User: How can an antibody grip a patch of helix and loop where greasy side chains sit among charged and polar groups that are costly to take out of water? My target is a UBP-type domain-containing protein, and my binder is an antibody Fv.

Target: MAKVVGIGPNPALDQHLALVREVVPRTPQGCEECLITGTPWLHLRLCLTCGHVGCCDSSPMKHASKHAHAVRHPIARSFEPGETWRWCYVHQAYV

Starting design: VH: EVQLVQSGAEVKKPGSSVKVSCKASGYSSNDLIVSWVRQAPGQGLEWMGVILLAYDITNYAQKFQGRVTITADESTSTAYMELSSLRSEDTAVYYCARRLFISSTNAWYWGQGTLVTVSS VL: NFMLTQPHSVSESPGKTVTISCTRSSGSIDDMYVQWYQQRPGSAPTTVIYENNKRLSGVPDRFSGSIDSSSNSASLTISGLKTEDEADYYCQSGDEYSTGFVFGGGTKLTVL

Predicted starting complex, target first:
């Protein structure tokens, strides 16, 4: 049977990963706020806590990072085709 | 020609609720966005809230949070705005406006308005 | 939150040019699109300008929109003024953090 070996906290591990959930993208076709306001976006990010889809920091409105800070959901992944990387907005690092 | 058609005028007593409808006739619209705006007699335009019909995502103006509920029936391309705990100050013309998020024209188109009169 | 400030009224003679200003109180006018709506007495608003300076189909080209970053304002300009242009005009923009509309207070245009 599988055994769990306790490993102490790794200082390089991002503790915000505890906020990651299985999510459904709320607006698969674009940035939730930009769809309503009609503002453009460049690339999309998916909040891995609640499913918010927001525009990236290279976009004019930066809704993904604004969302992350406003509701304290720091972990997002790329929502661009073929991309699977995840980002922590608090640590400003891939996770 | 496709039009927004709103429900008819209503007379309401203080403390009651009103529910106004806004139908986007002639659209099959999974990309429909509806915003609600009111105008008291002799006054300017005041935003109340918005809904993305396909995703049932809403956002309300802070002034109306807790009193307004915006809903939709995507199958009929109809949005609804319900305002509760009515006061005489809620007497206004209530407008819906729509936009399509899959469109080259990023503009709002307005319904004809619905007069709601709140009097004792 | 921010406000959009418009003059309460403007007037001008037929054939002349009028400009209606819309000044944003905080945040940058450049960050969100500005729309302009015309409302004739007893009627619903209609969009005349969207995305700062684009005319809606059917709007005469004598209507134009512009942005002035240095004064943090938008303007609606109507040249060749006609009596049918007599209406209330509203600017509208959005909060860069939310999806809400913010309207200017409206400007009554009188054509004398």
């Amino acid at each position: 049977m599988a055994k769990v070996v306790g490993i102490g906290p790794n200082p390089a591990l991002d503790q915000h990963l505890a906020l990651v959930r299985e999510v459904v993208p709320r607006t698969p076709q674009g940035c939730e706020e930009c769809l309503i306001t009609g503002t453009p976006w460049l690339h999309l990010r998916l909040c891995l806590t609640c499913g918010h889809v927001g525009c990236c920091d290279s976009s004019p409105m930066k809704h993904a990072s604004k969302h992350a800070h406003a509701v304290r959901h720091p972990i997002a992944r790329s929502f661009e085709p073929g991309e699977t990387w995840r980002w922590c907005y608090v640590h400003q690092a891939y996770v | 020609e496709v039009q927004l058609v709103q429900s008819g005028a209503e007379v309401k007593k203080p403390g009651s609720s009103v529910k106004v409808s806004c139908k986007a006739s002639g659209y099959s619209s999974n990309d429909l966005i509806v915003s609600w705006v009111r105008q008291a007699p002799g006054q300017g335009l005041e935003w109340m809230g918005v809904i993305l019909l396909a995703y049932d995502i809403t956002n309300y103006a802070q002034k109306f949070q807790g009193r307004v509920t915006i809903t939709a029936d995507e199958s009929t391309s109809t949005a609804y705005m319900e305002l509760s705990s009515l006061r005489s100050e809620d007497t206004a013309v209530y407008y819906c406006a729509r936009r399509l998020f899959i469109s080259s024209t990023n503009a709002w188109y307005w319904g004809q308005g619905t007069l709601v009169t709140v009097s004792s | 939150n921010f406000m959009l400030t418009q003059p309460h009224s403007v007037s001008e003679s037929p054939g002349k040019t009028v400009t209606i200003s819309c000044t944003r109180s905080s945040g940058s006018i450049d960050d969100m699109y500005v729309q302009w709506y015309q409302q004739r007495p007893g009627s619903a608003p209609t969009t005349v300008i969207y995305e700062n300076n684009k005319r809606l189909s059917g709007v005469p080209d004598r209507f134009s929109g512009s942005i002035d970053s240095s004064s943090n304002s938008a303007s609606l300009t109507i040249s060749g003024l006609k009596t049918e242009d007599e209406a209330d005009y509203y600017c509208q923009s959005g909060d860069e953090y939310s999806t809400g509309f913010v309207f200017g207070g409206g400007t009554k245009l009188t054509v004398l």

Advisor: It has to cover nonpolar surface while leaving polar groups either paired or solvated. Every structure and outcome here is a computed prediction, not a measurement. Numbering is sequential along each chain, not by an antibody scheme. Binder residues carry VH or VL, and all others are the target's.

User: Do VH V50Y and R99K with VL Y33Q and T99S strengthen or weaken the complex?

Advisor: They are predicted to weaken it greatly, so the starting design remains the current lead. There, VH Arg99 hydrogen-bonds to the backbone of Leu35 and Ile36, VH Val50 and VL Thr99 rest against Ile36, and VL Tyr33 covers Gly38 and Thr39. The variant cannot be placed reliably, and no single replacement can be blamed.

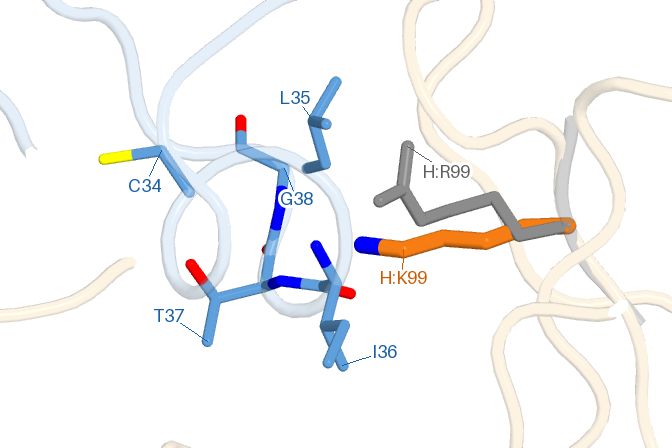
VH R99K, overlaid on the earlier pose beside target Cys34 to Gly38, with the old side chain gray, the new one orange and the target blue. Throughout, dashed lines are the polar contacts of just the one model drawn; the text follows the consensus of the predictions, so the two can differ.

User: Predict the outcome of VL G94V on complex formation.

Advisor: It is predicted to leave complex formation about the same. In CDR-L3, valine reaches Thr37 where glycine makes no steady contact, but that alone brings no clear benefit, and the current lead stands.

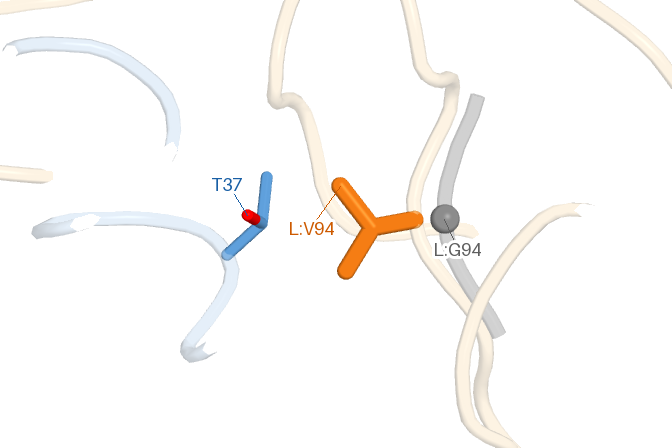
VL G94V beside target Thr37.

User: Say whether VH L52W with I102N hurts or helps binding.

Advisor: It hurts predicted binding badly and is dropped. VH Leu52 in CDR-H2 lies against Leu35 and Ile36, while VH Ile102 only grazes Gln29. Tryptophan may be too bulky for that hydrophobic spot, but with two replacements and no dependable pose, this is conjecture.

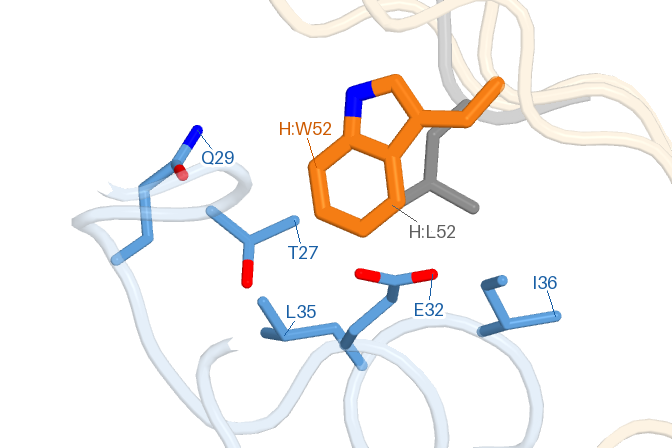
VH L52W among target Thr27, Gln29, Glu32, Leu35 and Ile36.

User: Tell me whether VH Y55T with R99T affects binding.

Advisor: It seems to: modelled binding weakens sharply, so neither is kept. VH Tyr55 lies on Thr27 and Pro28 and hydrogen-bonds to Gln29, while VH Arg99 reaches the helix backbone. Threonine is probably too short for either job, though the variant's position is too uncertain to show it.

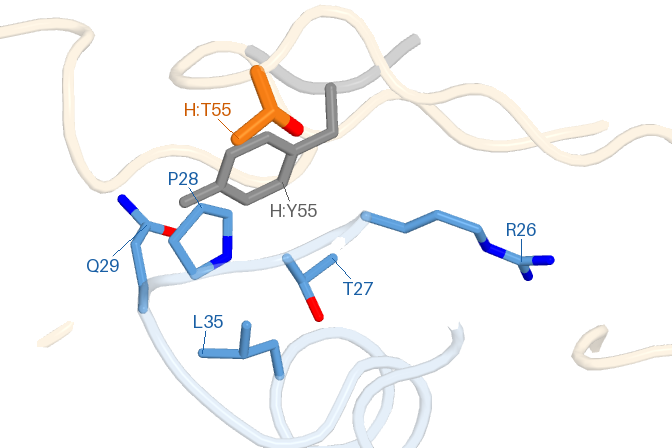
VH Y55T near target Arg26 to Gln29 and Leu35.

User: Do VH L52M, I57V and R99K with VL D31N strengthen or weaken the complex?

Advisor: They weaken the predicted complex severely, and the current lead stays. In it, VH Leu52 and VH Arg99 hold Leu35 and Ile36, VH Ile57 meets Arg26 and Glu32, and VL Asp31 brushes Met61. Although each replacement is conservative, no convincing pose emerges. Lysine may fail to reproduce arginine's spread of hydrogen-bond donors, but its effect is not isolated.

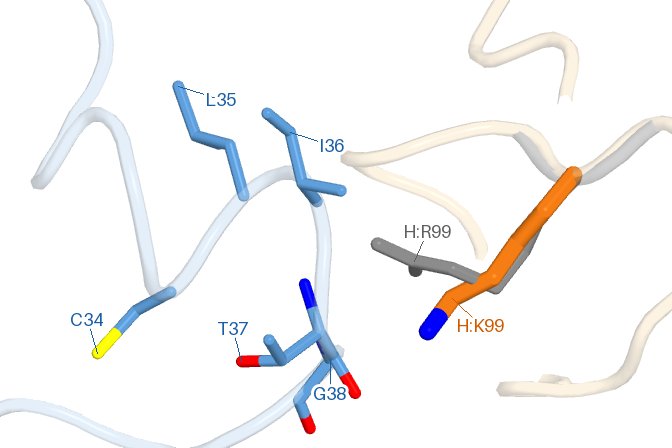
VH R99K, overlaid on the earlier pose, with target Cys34 to Gly38.

User: Predict how VH A54K and I102L with VL G94V and T99D affect complex formation.

Advisor: Complex formation is predicted to be favoured, and this variant becomes the current lead. VH Lys54 hydrogen-bonds to Gln29, where alanine has no steady contact. VH Leu102 settles on Leu35 instead of skimming Gln29, and VL Val94 meets Thr37. VL Asp99 trades threonine's contacts with Ile36 and Thr37 for a hydrogen bond to His63, though it sits near the like-charged Glu33. Nearby, VH Ile57 exchanges Arg26 for Ile36, and VL Phe101 gains Thr37. The credit belongs to the set.

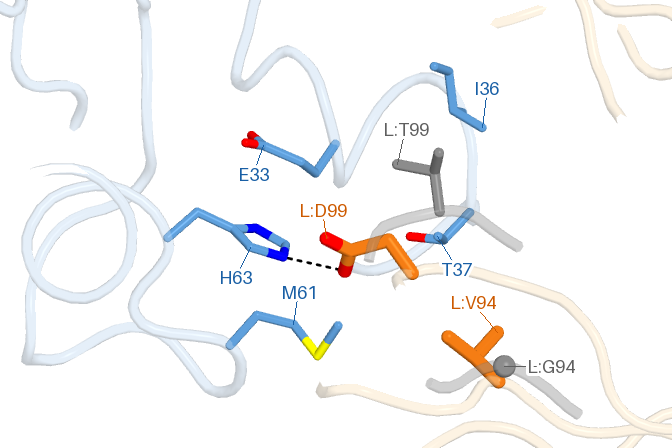
VL T99D and G94V with target Glu33, Ile36, Thr37, Met61 and His63.

User: Say whether VH Y55T alone hurts or helps.

Advisor: It hurts predicted binding greatly and is rejected. Threonine merely brushes Arg26, giving up the ring's contacts with Thr27 and Pro28 and the hydrogen bond to Gln29. VH Leu52 also loses Leu35, and VH Lys54 loses Gln29, suggesting that the tyrosine seats its CDR-H2 neighbours too.

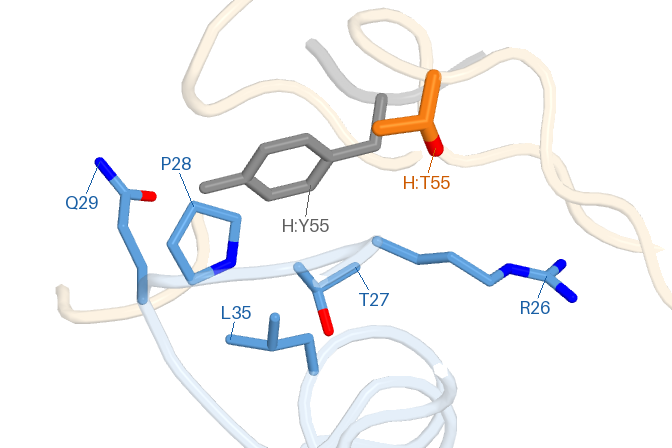
VH Y55T beside target Arg26 to Gln29 and Leu35.

User: Tell me whether VH L52K, K54F, R99Y and N106V affect binding.

Advisor: They seem to: computed binding falls steeply, leaving the current lead in place. No trustworthy pose is available, so any explanation is inference. A charge replaces the leucine facing Leu35 and Ile36, and the other replacements remove side chains that hydrogen-bond to Gln29 and to the backbone of Leu35, Ile36 and Gly38.

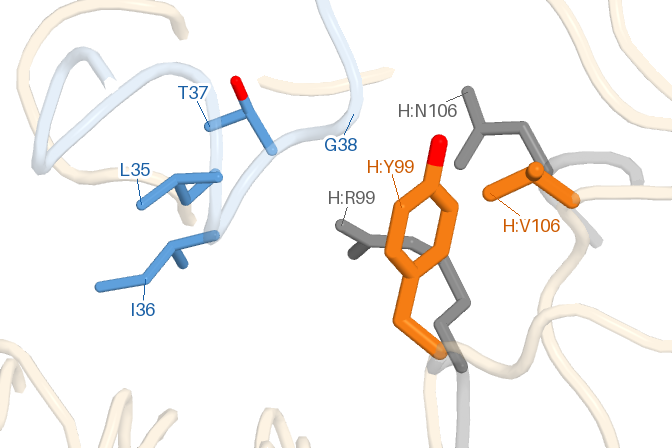
VH R99Y and N106V, overlaid on the earlier pose, with target Leu35 to Gly38.

User: Does VH N106R strengthen or weaken the complex?

Advisor: It does neither in the prediction, and is not adopted. In CDR-H3, asparagine's hydrogen bond to the Gly38 backbone gives way to a glancing touch, and VL Tyr33 loses Pro40. That bond therefore looks dispensable, at least with arginine there.

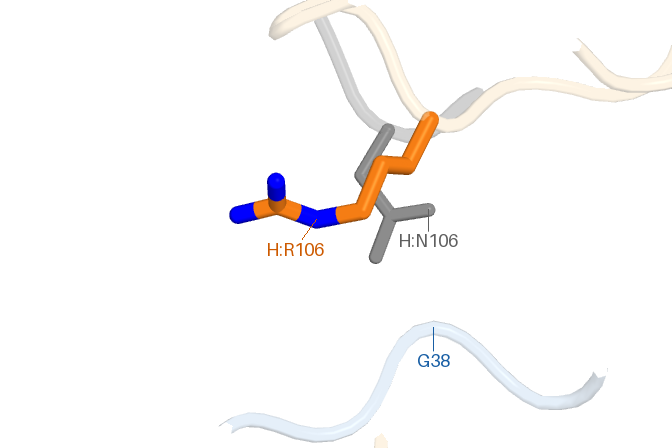
VH N106R beside target Gly38.

User: Predict the outcome of VH N30D with VL E96D, D99N and F101P.

Advisor: Complex formation is predicted to be disfavoured, so the current lead holds. VL Asp96 keeps Met61, hydrogen-bonds to His63 and makes a salt bridge with Lys66 in place of a backbone hydrogen bond. VH Asp30 just reaches Gln29. However, VL Asn99 loses His63, VL Pro101 loses Thr37, and VH Val50 and VH Ile57 both leave Ile36. The lost packing may outweigh the new polar contacts.

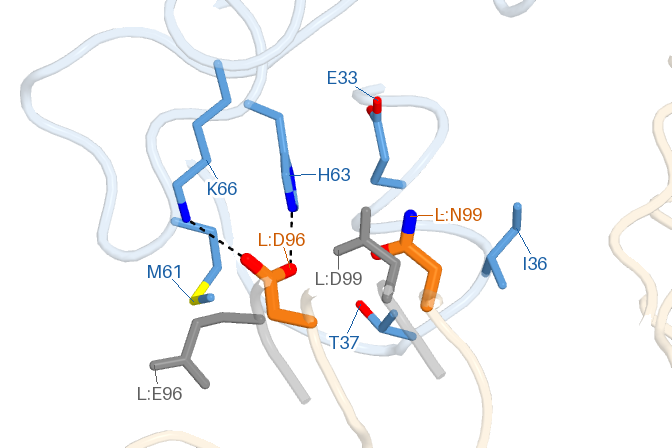
VL D99N and E96D with target Glu33, Ile36, Thr37, Met61, His63 and Lys66.

User: Say whether VH K54L and R99N with VL Y33R and F101D hurt or help.

Advisor: They hurt modelled binding heavily, and none is retained. VL Arg33 finds the Thr37 backbone instead of Pro40, but VH Leu54 cannot hydrogen-bond to Gln29, VH Asn99 lets go of the helix backbone, and VL Asp101 leaves Thr37. The binder shifts, with VH Phe101 coming off Gln29 and Leu35. The new hydrogen bond apparently cannot repay such losses.

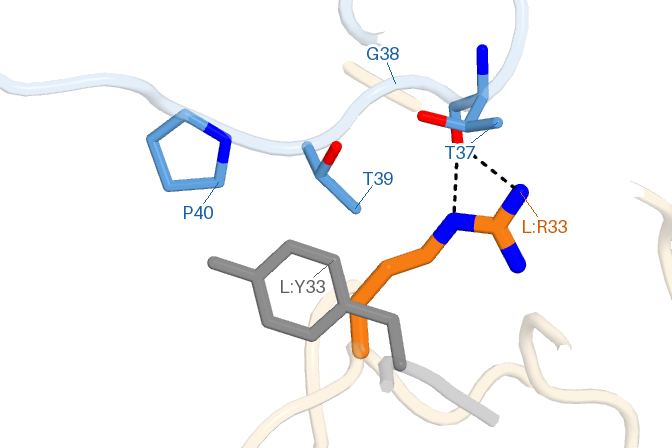
VL Y33R with target Thr37 to Pro40.

User: Tell me whether VH I57L affects binding.

Advisor: It doesn't appear to in the prediction, so the current lead is unchanged. In CDR-H2, leucine keeps isoleucine's contact with Glu32 and gives up Ile36, seemingly at little cost.

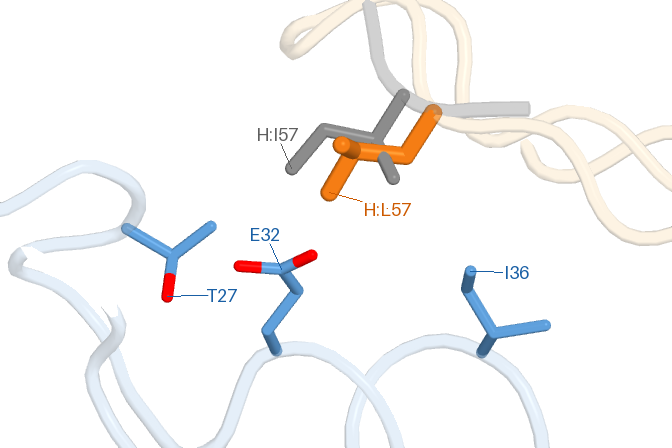
VH I57L with target Thr27, Glu32 and Ile36.

User: Does VH I57L with VL M32V strengthen or weaken the complex?

Advisor: It is predicted to strengthen it, and both enter the current lead. VH Leu57 again rests on Glu32 alone, while VL Val32 in CDR-L1 retains little of methionine's contact with Met61. VL Asp99 gains Thr37 and escapes the nearby charge of Glu33. Since VH I57L alone is neutral, the gain points to VL M32V or the pairing, perhaps acting indirectly.

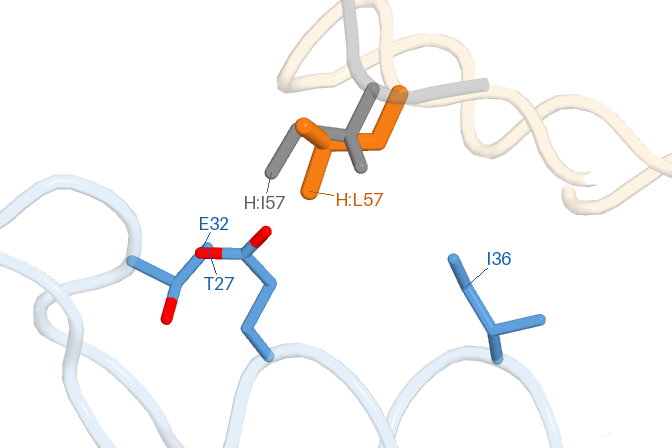
VH I57L beside target Thr27, Glu32 and Ile36.

User: Predict the outcome of VH I33V on complex formation.

Advisor: Complex formation is predicted to be favoured, making this the current lead. In CDR-H1, isoleucine only grazes Leu35, whereas the smaller valine sits against Ile36, plausibly a better fit. VL Asp99 loses Thr37 and again nears the charge of Glu33, so that repulsion seems tolerable.

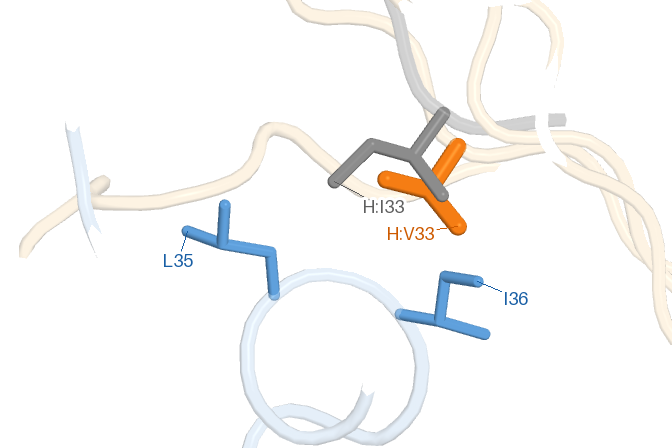
VH I33V with target Leu35 and Ile36.

User: Say whether VH R99L and N106Y with VL S28D and V94G hurt or help.

Advisor: They are expected to hurt binding greatly and are discarded. They remove the side chains that hydrogen-bond to the backbone of Leu35, Ile36 and Gly38, along with the valine against Thr37 and Thr39. VL Ser28 has no steady contact to lose. Without a reliable pose, the damage cannot be apportioned.

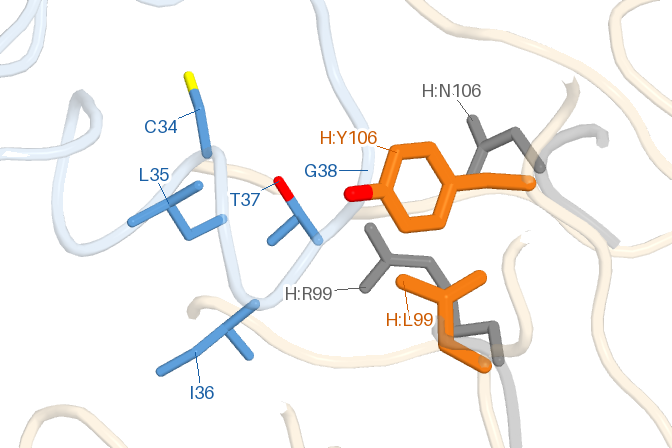
VH R99L and N106Y, overlaid on the earlier pose, with target Cys34 to Gly38.

User: Which design is best overall?

Advisor: The current lead, carrying VH I33V, A54K, I57L and I102L with VL M32V, G94V and T99D. It is predicted to bind far better than the start, with a confidently modelled interface.

Final design: VH: EVQLVQSGAEVKKPGSSVKVSCKASGYSSNDLVVSWVRQAPGQGLEWMGVILLKYDLTNYAQKFQGRVTITADESTSTAYMELSSLRSEDTAVYYCARRLFLSSTNAWYWGQGTLVTVSS VL: NFMLTQPHSVSESPGKTVTISCTRSSGSIDDVYVQWYQQRPGSAPTTVIYENNKRLSGVPDRFSGSIDSSSNSASLTISGLKTEDEADYYCQSVDEYSDGFVFGGGTKLTVL

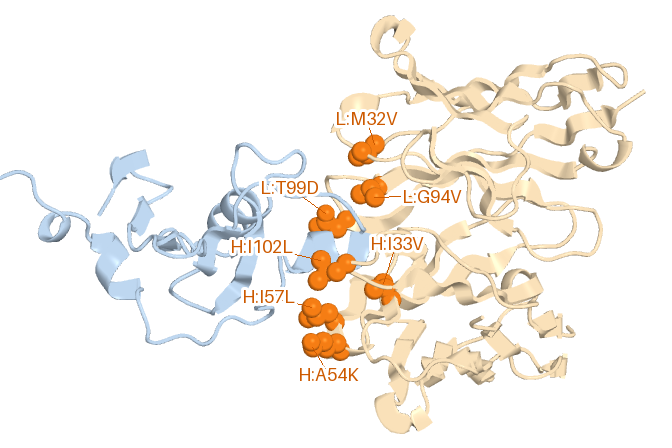
The whole final complex, with the target pale blue, the binder pale orange and side chains that differ from the start as orange spheres.

User: What does this target want from a binder?

Advisor: The predictions favour hydrophobic cover over Leu35 and Ile36, supplied by VH Val33, Val50, Leu52, Phe101 and Leu102, with VH Arg99 donating hydrogen bonds to the backbone there. Every variant lacking that arginine fares far worse, although none replaces it alone. The clearest single preference is VH Tyr55, which offers a ring to Thr27 and Pro28 and, like VH Lys54, a hydrogen bond to Gln29.

From the other chain, they favour nonpolar VL Val94 and Phe101 at Thr37, a hydrogen-bond partner for His63 such as VL Asp99, and the compact VL Val32, with gains seen only in combinations. VH positions 57 and 106 tolerate some change.

They argue against shrinking VH Tyr55 and, less directly, against bulk or charge at VH position 52, replacing VH Arg99 even with lysine, or trading packing on Ile36 and Thr37 for polar contacts elsewhere.